A minibinder against a Pseudomonadota exonuclease domain-containing protein

The starting design was a helical binder of 73 residues, with its first and fourth helices set against an exonuclease domain-containing protein from Pseudomonadota. All structures and binding outcomes here are predictions from modelling, not measurements.

Target: MPNNNYSEVIVVDLEATCWNTAEEKAANTSEIIEIGVCVLNVLTGEIRKPAGLIIKPRQSKISPFCQELTSITQAMVDEGMSFEDGLGILRSDYGVGNRMMAGYGNYDKVMLARQCINYGVKPMFGPTYLNISAMATLKLKANKRVGLKSALNRLGLKFEGTPHRGVDDAVQAARMLWEIIK

Starting design: NSDDDDEELMALFVKEQKENAAKLYAKANGLDPEEVLKAFQKMTPEEFIEFLSSQKGNPALQYIAEQFKWVLQ

A model of the two together, with the target as the first chain:
């Protein structure tokens, strides 16, 4: 079934612990707390298996700013899975490593690599990462990067779901990718 | 995430990985990590990746090189 993996792209969107002051940012290391994920069929446009994998950070806590932005609470992450287990699900259930992975912007790419190194976890990613934001810029003939909600609006689509929840953002990024390639 | 957030995270990643690599390389070679870091900071991304990849006896440095390359592709 390897040929079927070429028809599907894994779309991710990450949420991470974050702070809104320079002092807090300097005192803390951001850690992934949600892996939003879904699968886009590039032949049909079908979006499958949306999930928000809640990840327990090893060191950082959910700040009031982070909770307000993401709606992810300390209680949620206390019951979350390990980062390693989240990556395991991406590999076993979503085919990461055998399918291309995409996200809206480079943040998710860099954050995945950073956390794998910091945690001493072997990478499970395939060689290719698709930056949907860059593709959207080309599709829209824009002179600078366009945010996901704005990009969808420019194509006559309304953002659906809750912004800044990884699962919803992943699905909307997959919708944008489909509009670019259809 | 905005363009500024992407650039900020990339800059942090580069800084952190050069620091990590400098500590590892300095330990393996009996060198001063601050002097190694200064040398790494002068390298282009391509020079840095090539240097770390060439360190065949140090899997941790090669792992950093692989991730750095993946990030920059």
């Amino acid at each position: 079934m390897p040929n079927n993996n070429y028809s599907e792209v894994i779309v991710v969107d990450l949420e991470a612990t974050c702070w809104n002051t320079a002092e807090e940012k300097a005192a803390n290391t951001s850690e992934i707390i949600e892996i939003g994920v879904c699968v886009l069929n590039v032949l049909t446009g079908e979006i499958r298996k949306p999930a928000g994998l809640i990840i327990k950070p090893r060191q950082s806590k959910i700040s009031p700013f982070c909770q307000e932005l993401t709606s992810i609470t300390q209680a949620m992450v206390d019951e979350g899975m390990s980062f390693e287990d989240g990556l395991g699900i991406l590999r076993s259930d979503y085919g990461v490593g055998n399918r291309m992975m995409a996200g809206y912007g480079n943040y998710d790419k860099v954050m995945l690599a950073r956390q794998c190194i910091n945690y001493g976890v072997k990478p499970m990613f395939g060689p290719t990462y698709l930056n949907i934001s860059a593709m959207a810029t080309l599709k829209l003939k824009a002179n600078k990067r366009v945010g996901l909600k704005s990009a969808l609006n420019r194509l006559g689509l309304k953002f659906e779901g809750t912004p800044h929840r990884g699962v919803d953002d992943a699905v909307q990024a997959a919708r944008m990718l489909w509009e670019i390639i259809k | 995430n905005s363009d500024d957030d992407d650039e900020e995270l990339m800059a942090l990643f580069v800084k952190e990985q050069k620091e990590n690599a400098a500590k590892l390389y300095a330990k393996a070679n009996g060198l001063d990590p601050e002097e190694v870091l200064k040398a790494f900071q002068k390298m282009t991304p391509e020079e840095f990746i090539e240097f770390l990849s060439s360190q065949k006896g140090n899997p941790a440095l090669q792992y950093i090189a692989e991730q750095f390359k993946w990030v920059l592709q």

Residues numbered above 100 belong to the target, and the rest to the binder unless stated otherwise. The site centred on a target helix running from about N106 to I117, together with the loop after it. From helix 1, L9 lay against Y107, V110 and M111, F13 sat over the middle of the target helix, and E16 formed a salt bridge with R114. Nearer the N-terminus, D3 and D6 paired with R145. From helix 4, Y63 and Q67 rested on I117 and P123, W70 lay among M101, K109, A113, F125 and P127, and V71 touched V110 while hydrogen bonding to K109 through its backbone.

1. The predicted affinity with F13→L trailed that of the starting design. The phenylalanine ring had spanned V110, A113, R114 and I117, whereas leucine reached only V110 and R114. The hydrogen bond from N1 and the salt bridge from D6, both to R145, were also lost. Leucine is hydrophobic but smaller, and probably could not cover this stretch of helix. The starting sequence remained the working design.

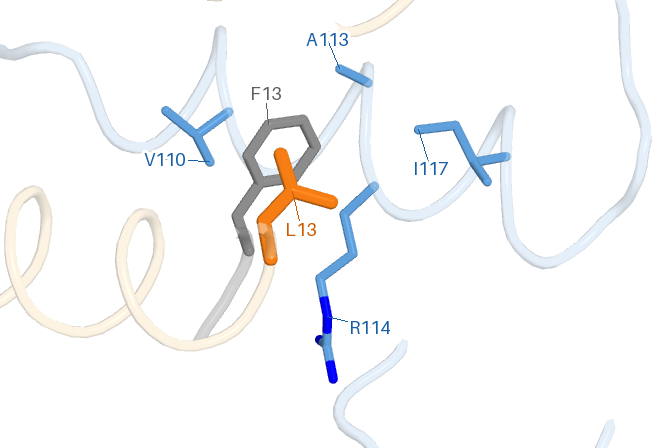
F13→L beside target V110, A113, R114 and I117, with the old side chain in gray, the new one in orange and target residues in blue. Only one of the repeated predictions is pictured each time, with dashes for its possible hydrogen bonds; a bond that most other predictions lack is treated as absent in the text.

2. What Q17→W did, in the model, was reduce binding sharply. Glutamine had touched I117 alone; tryptophan added A113, and N20 found a hydrogen bond to N118. At the far end of the helix, however, N1 lost Y107 and R145, and D6 lost its bond to the N106 backbone. The bulky ring may have shifted how helix 1 sat, gaining locally at the expense of the N-terminus. It was not kept.

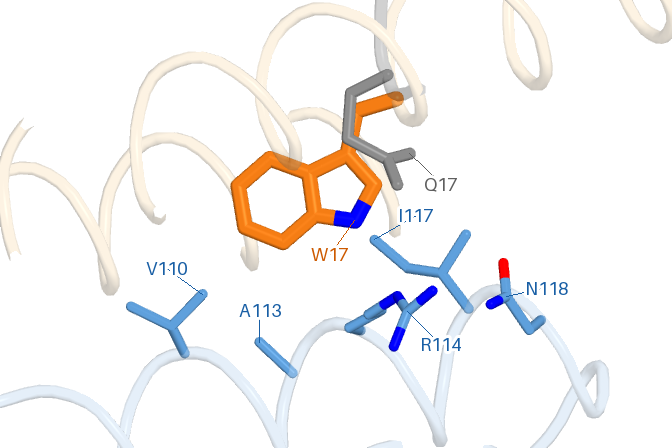
Q17→W with target A113, I117 and N118 nearby.

3. With L9→F and Q17→F together, predicted affinity fell steeply. F9 kept Y107 but gave up leucine's contacts with V110 and M111, while F17 spread from I117 onto A113 and R114. Again N20 bonded to N118 and N1 came away from the target. The two changes cannot be separated, though the resemblance to the previous design suggests that an aromatic ring at 17 was part of the trouble. Neither was retained.

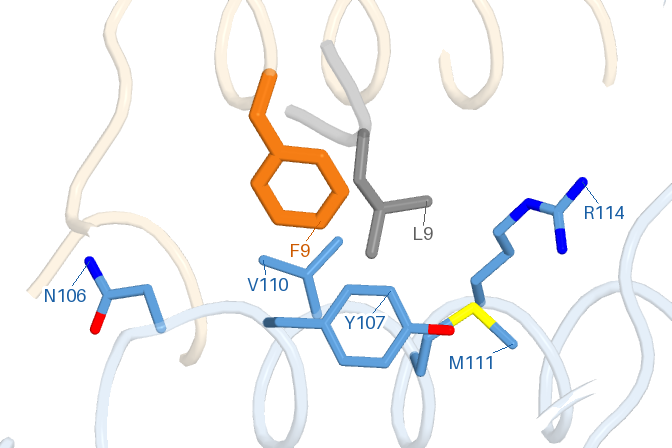
L9→F facing target Y107, V110 and M111.

4. E16→G appeared to impair predicted binding severely. Without a side chain, the position lost its salt bridge to R114 and made no lasting contact. D6, L9 and M10 made new contacts with N106, but N1 let go. Glycine also tends to destabilize a helix, so the cost may have come from both the missing charge pair and a looser helix 1. E16 stayed.

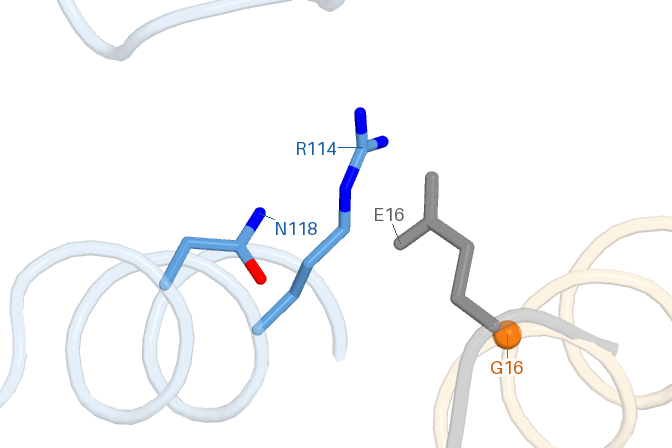
E16→G opposite target R114 and N118.

5. With V71→E in place, the target was predicted to be engaged far worse than by the working design. Valine had rested against V110, with its backbone bonded to K109. The glutamate variant could not be placed reliably on the target, so there are no new contacts to interpret. A charge may simply be unwelcome against V110, even with a lysine close by. The change was dropped.

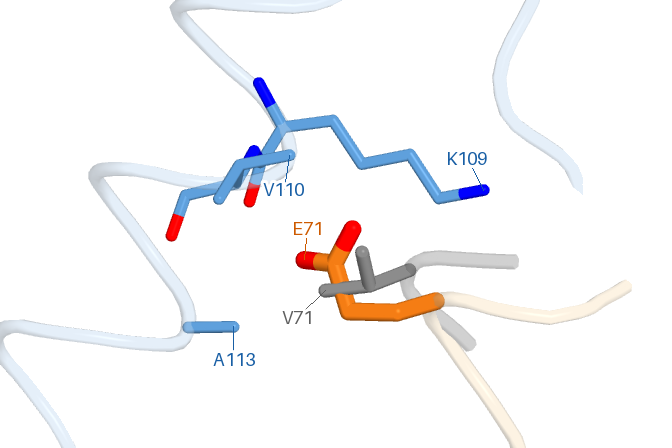
V71→E near target K109, V110 and A113.

6. The affinity predicted for L9→Q with Q67→M exceeded that of the working design. Methionine kept glutamine's contacts with I117 and P123 and extended to A113 and F125, a nonpolar patch well suited to a flexible hydrophobic chain. Q9 held only Y107, releasing V110 and M111. Elsewhere D6 gained G105 and a hydrogen bond to N131, while N1 and D3 lost polar links to R145 and F13 left R114. M67 is the easier gain to rationalize, but neither change was tested alone. Both went into the working design.

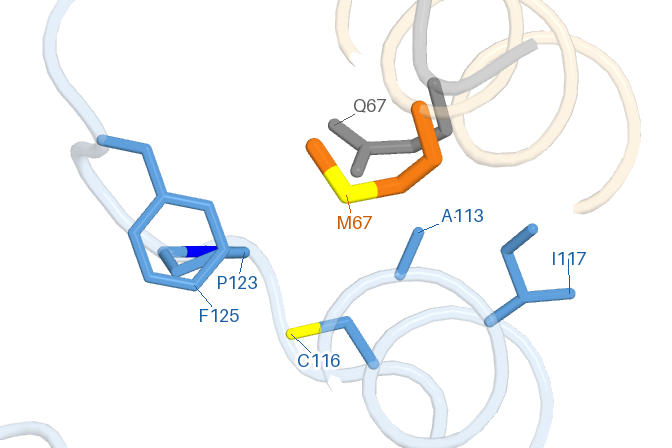
Q67→M among target A113, C116, I117, P123 and F125.

7. The effect of M10→E was to boost predicted binding. Methionine had only grazed N106 and V110. Glutamate hydrogen bonded to N106 and formed a salt bridge with K109, so a largely idle side chain now complemented its polar neighbours. K109 lost its bonds to the backbones of W70 and Q73, a trade that seems to have been worthwhile, and E16, E66 and W70 added packing against R114, P123 and M101, respectively. E10 was carried forward.

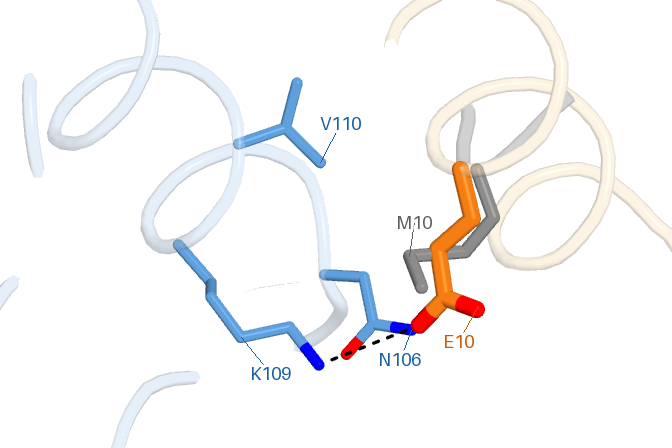
M10→E alongside target N106, K109 and V110.

8. With P33→A, predicted affinity stayed about where it was. This position lies in helix 2, away from the interface, and neither proline nor alanine made a persistent contact with the target. The working design kept its proline.

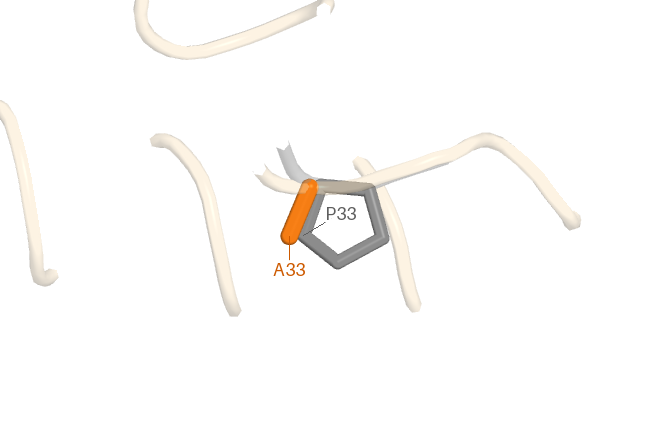
P33→A, with no target residue close enough to be drawn.

9. D6→S combined with I64→M appeared to weaken binding in the model. Serine preserved the hydrogen bonds to N131 and the N106 backbone, but lost G105 and, being neutral, the salt bridge to R145. D4 took up a salt bridge with that arginine instead. M64 touched I117 just as isoleucine had. The contacts point toward the loss of the aspartate, with D4 an imperfect substitute, although a cost from M64 cannot be excluded. Both were discarded.

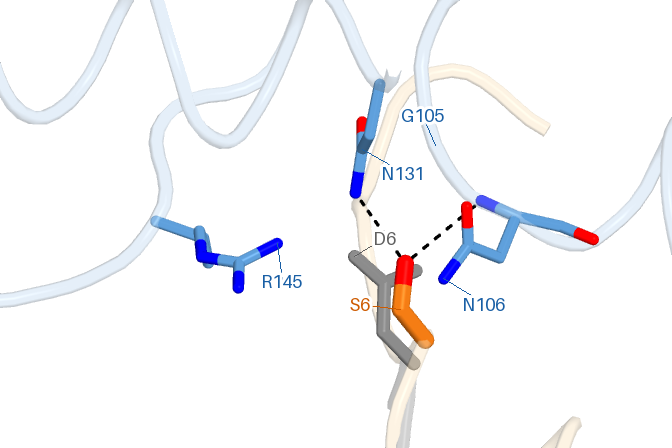
D6→S amid target G105, N106, N131 and R145.

10. Carrying F13→W and M67→I, the binder was predicted to engage the target much less well than the working design did. Tryptophan kept V110 and A113 but exchanged I117 for R114, and the shorter, branched isoleucine no longer reached F125. Y63 gained hydrogen bonds to the backbones of V121 and K122, while E16, E66 and W70 lost the packing they had acquired with E10. Since positions 13 and 67 both bear on A113, reshaping them together may have spoiled the fit at the centre of the interface. The working design was unchanged.

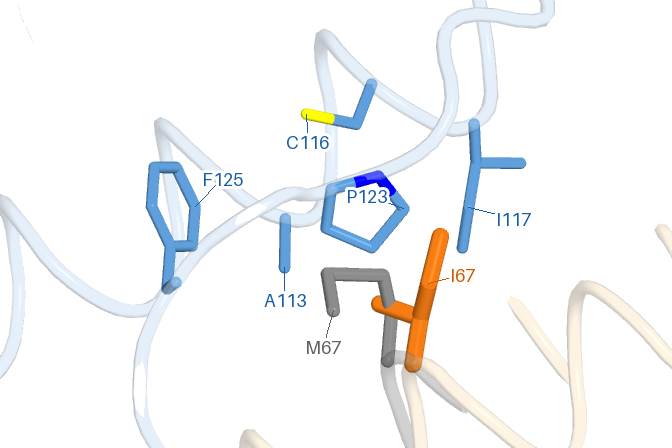
M67→I against target A113, I117, P123 and F125.

11. V71→W conferred a predicted affinity far below that of the working design. Locally little changed: tryptophan touched K109 and V110 and kept the backbone hydrogen bond. Elsewhere some contacts appeared, including M67 with C116, but E10 lost its salt bridge to K109, E16 its packing against R114, and Y63 its contact with P123. The large ring may have disturbed the arrangement around K109. Taken with the glutamate result, this suggests that position 71 prefers a compact nonpolar residue. Valine stayed.

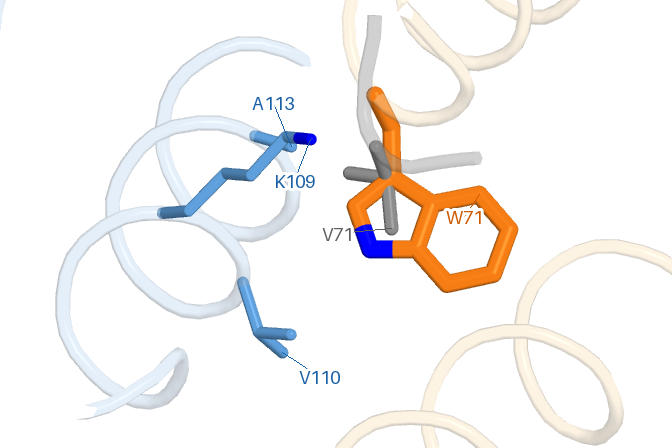
V71→W next to target K109, V110 and A113.

12. Q73→N left predicted binding essentially as it was. The C-terminal glutamine had only brushed K109 and P127, and asparagine made a hydrogen bond to the P127 backbone. M67 gained C116, while V71 lost its packing against K109. A hydrogen bond at a presumably mobile, exposed chain end competes with water and may be worth little. The change was not adopted.

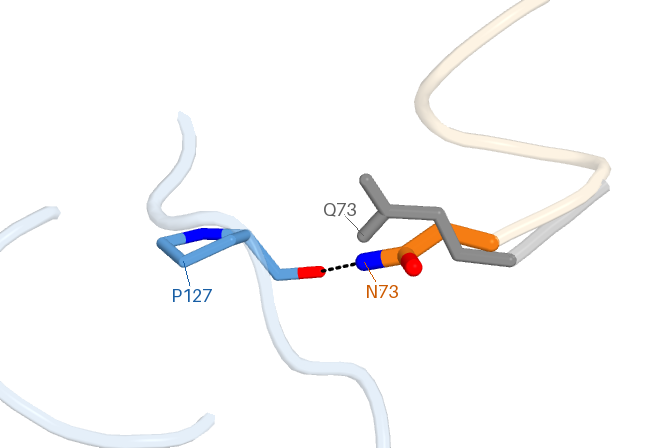
Q73→N beside target P127.

13. With S2→R and Y63→L, the computed affinity for the target rose. Serine had made no lasting contact, whereas arginine formed a salt bridge with the target's E15, hydrogen bonded to the backbone of the target's L14, and lay against Y107. Leucine kept tyrosine's contacts with G120, V121 and K122 and traded P123 for I117, a natural partner for an aliphatic side chain. D6 added packing against R145, M67 exchanged F125 for C116, and E66 left P123. Either change could have supplied the gain, and both entered the working design.

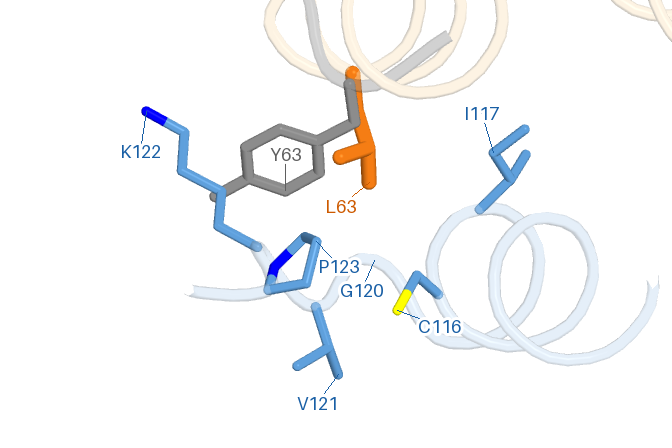
Y63→L by target I117, G120, V121, K122 and P123.

14. R2→I together with F13→L appeared to impair modelled binding. Isoleucine lost everything the arginine had contacted. L13 again touched only V110 and R114, giving up A113 and I117, while Q9 gained V110 and D6 lost its packing against R145. Because F13→L had already been unfavourable alone, this result does not establish how much R2 was worth. Both changes were set aside.

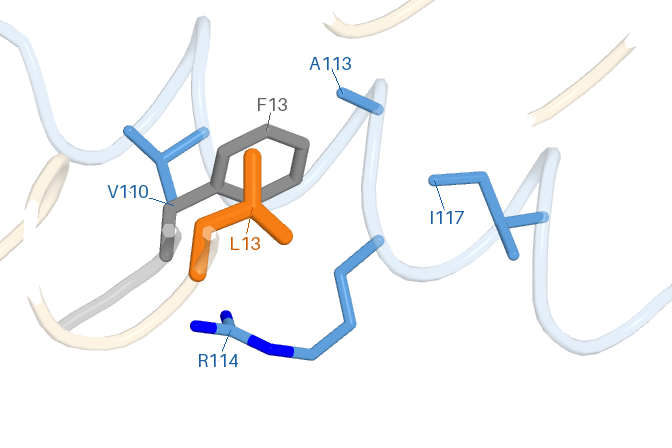
F13→L over target V110, A113, R114 and I117.

15. With W70→E in place, predicted engagement of the target was worse than for the working design. Tryptophan had nestled among M101, K109, L112, A113, F125, P127 and Y129 and hydrogen bonded to the G126 backbone. Glutamate retained only F125 and formed no salt bridge with K109. M67 moved from C116 back to F125. A smaller, charged side chain probably left this mostly hydrophobic pocket unfilled, and W70 was kept.

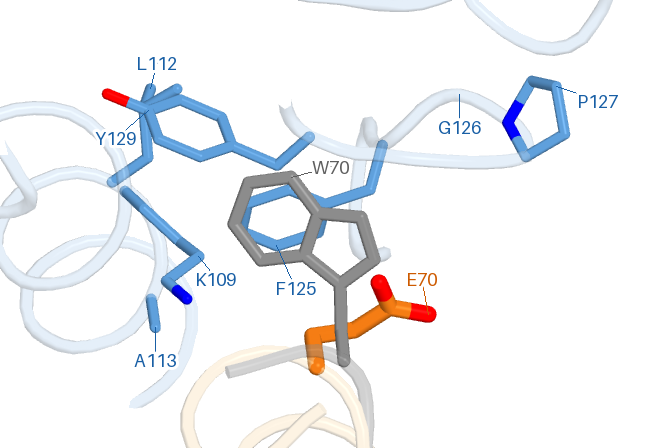
W70→E with target K109, L112, A113, F125, G126, P127 and Y129.

16. The predicted affinity with D6→K and E16→R trailed that of the working design by a wide margin. K6 still touched N106, but the hydrogen bonds to N106 and N131 and the salt bridge to R145 were gone. R16 made no stable contact where glutamate had paired with R114. Each reversal put a positive charge near a target arginine, so repulsion probably added to the loss of the salt bridges, though the share of each change is unknown. Neither was kept.

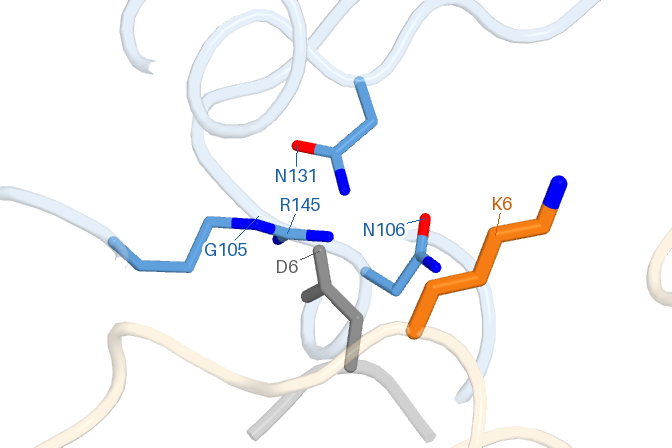
D6→K near target G105, N106, N131 and R145.

The best overall was design 13, which carried S2→R, L9→Q, M10→E, Y63→L and Q67→M. It was predicted to bind far better than the starting design, and its interface was modelled with confidence.

Final design: NRDDDDEEQEALFVKEQKENAAKLYAKANGLDPEEVLKAFQKMTPEEFIEFLSSQKGNPALQLIAEMFKWVLQ

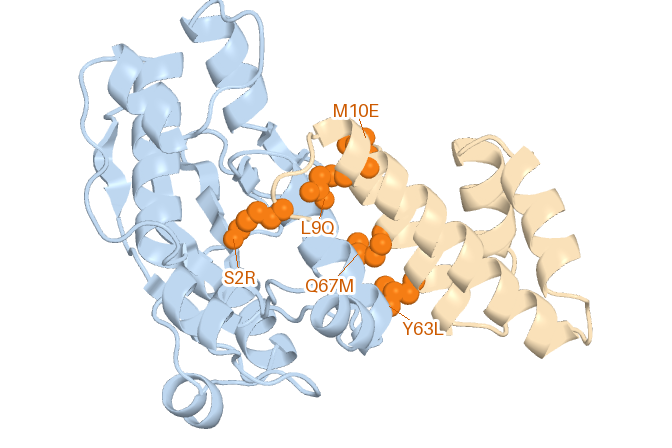
The whole final complex, with the target in pale blue, the binder in pale orange and side chains that differ from the start as orange spheres.

The predictions favour a closely fitted hydrophobic centre on this target: phenylalanine at 13 across V110, A113 and I117, tryptophan at 70 in the pocket beside F125, and a compact valine at 71. Methionine at 67 and leucine at 63 extend that centre over I117 and the following loop, although each arrived with another change, as did the glutamine at 9 that rests on Y107.

Around the centre, the predictions favour complementary charges along helix 1: acids at 10 for K109, at 16 for R114 and, less directly shown, at 6 for R145. Arginine at 2, reaching the target's E15, fits the same pattern but was never isolated. They argue against removing or reversing those acids, shrinking F13 to leucine, putting glutamate at 70 or 71, and introducing bulky aromatics at 17 or 71, where more side chain came with lost contacts elsewhere.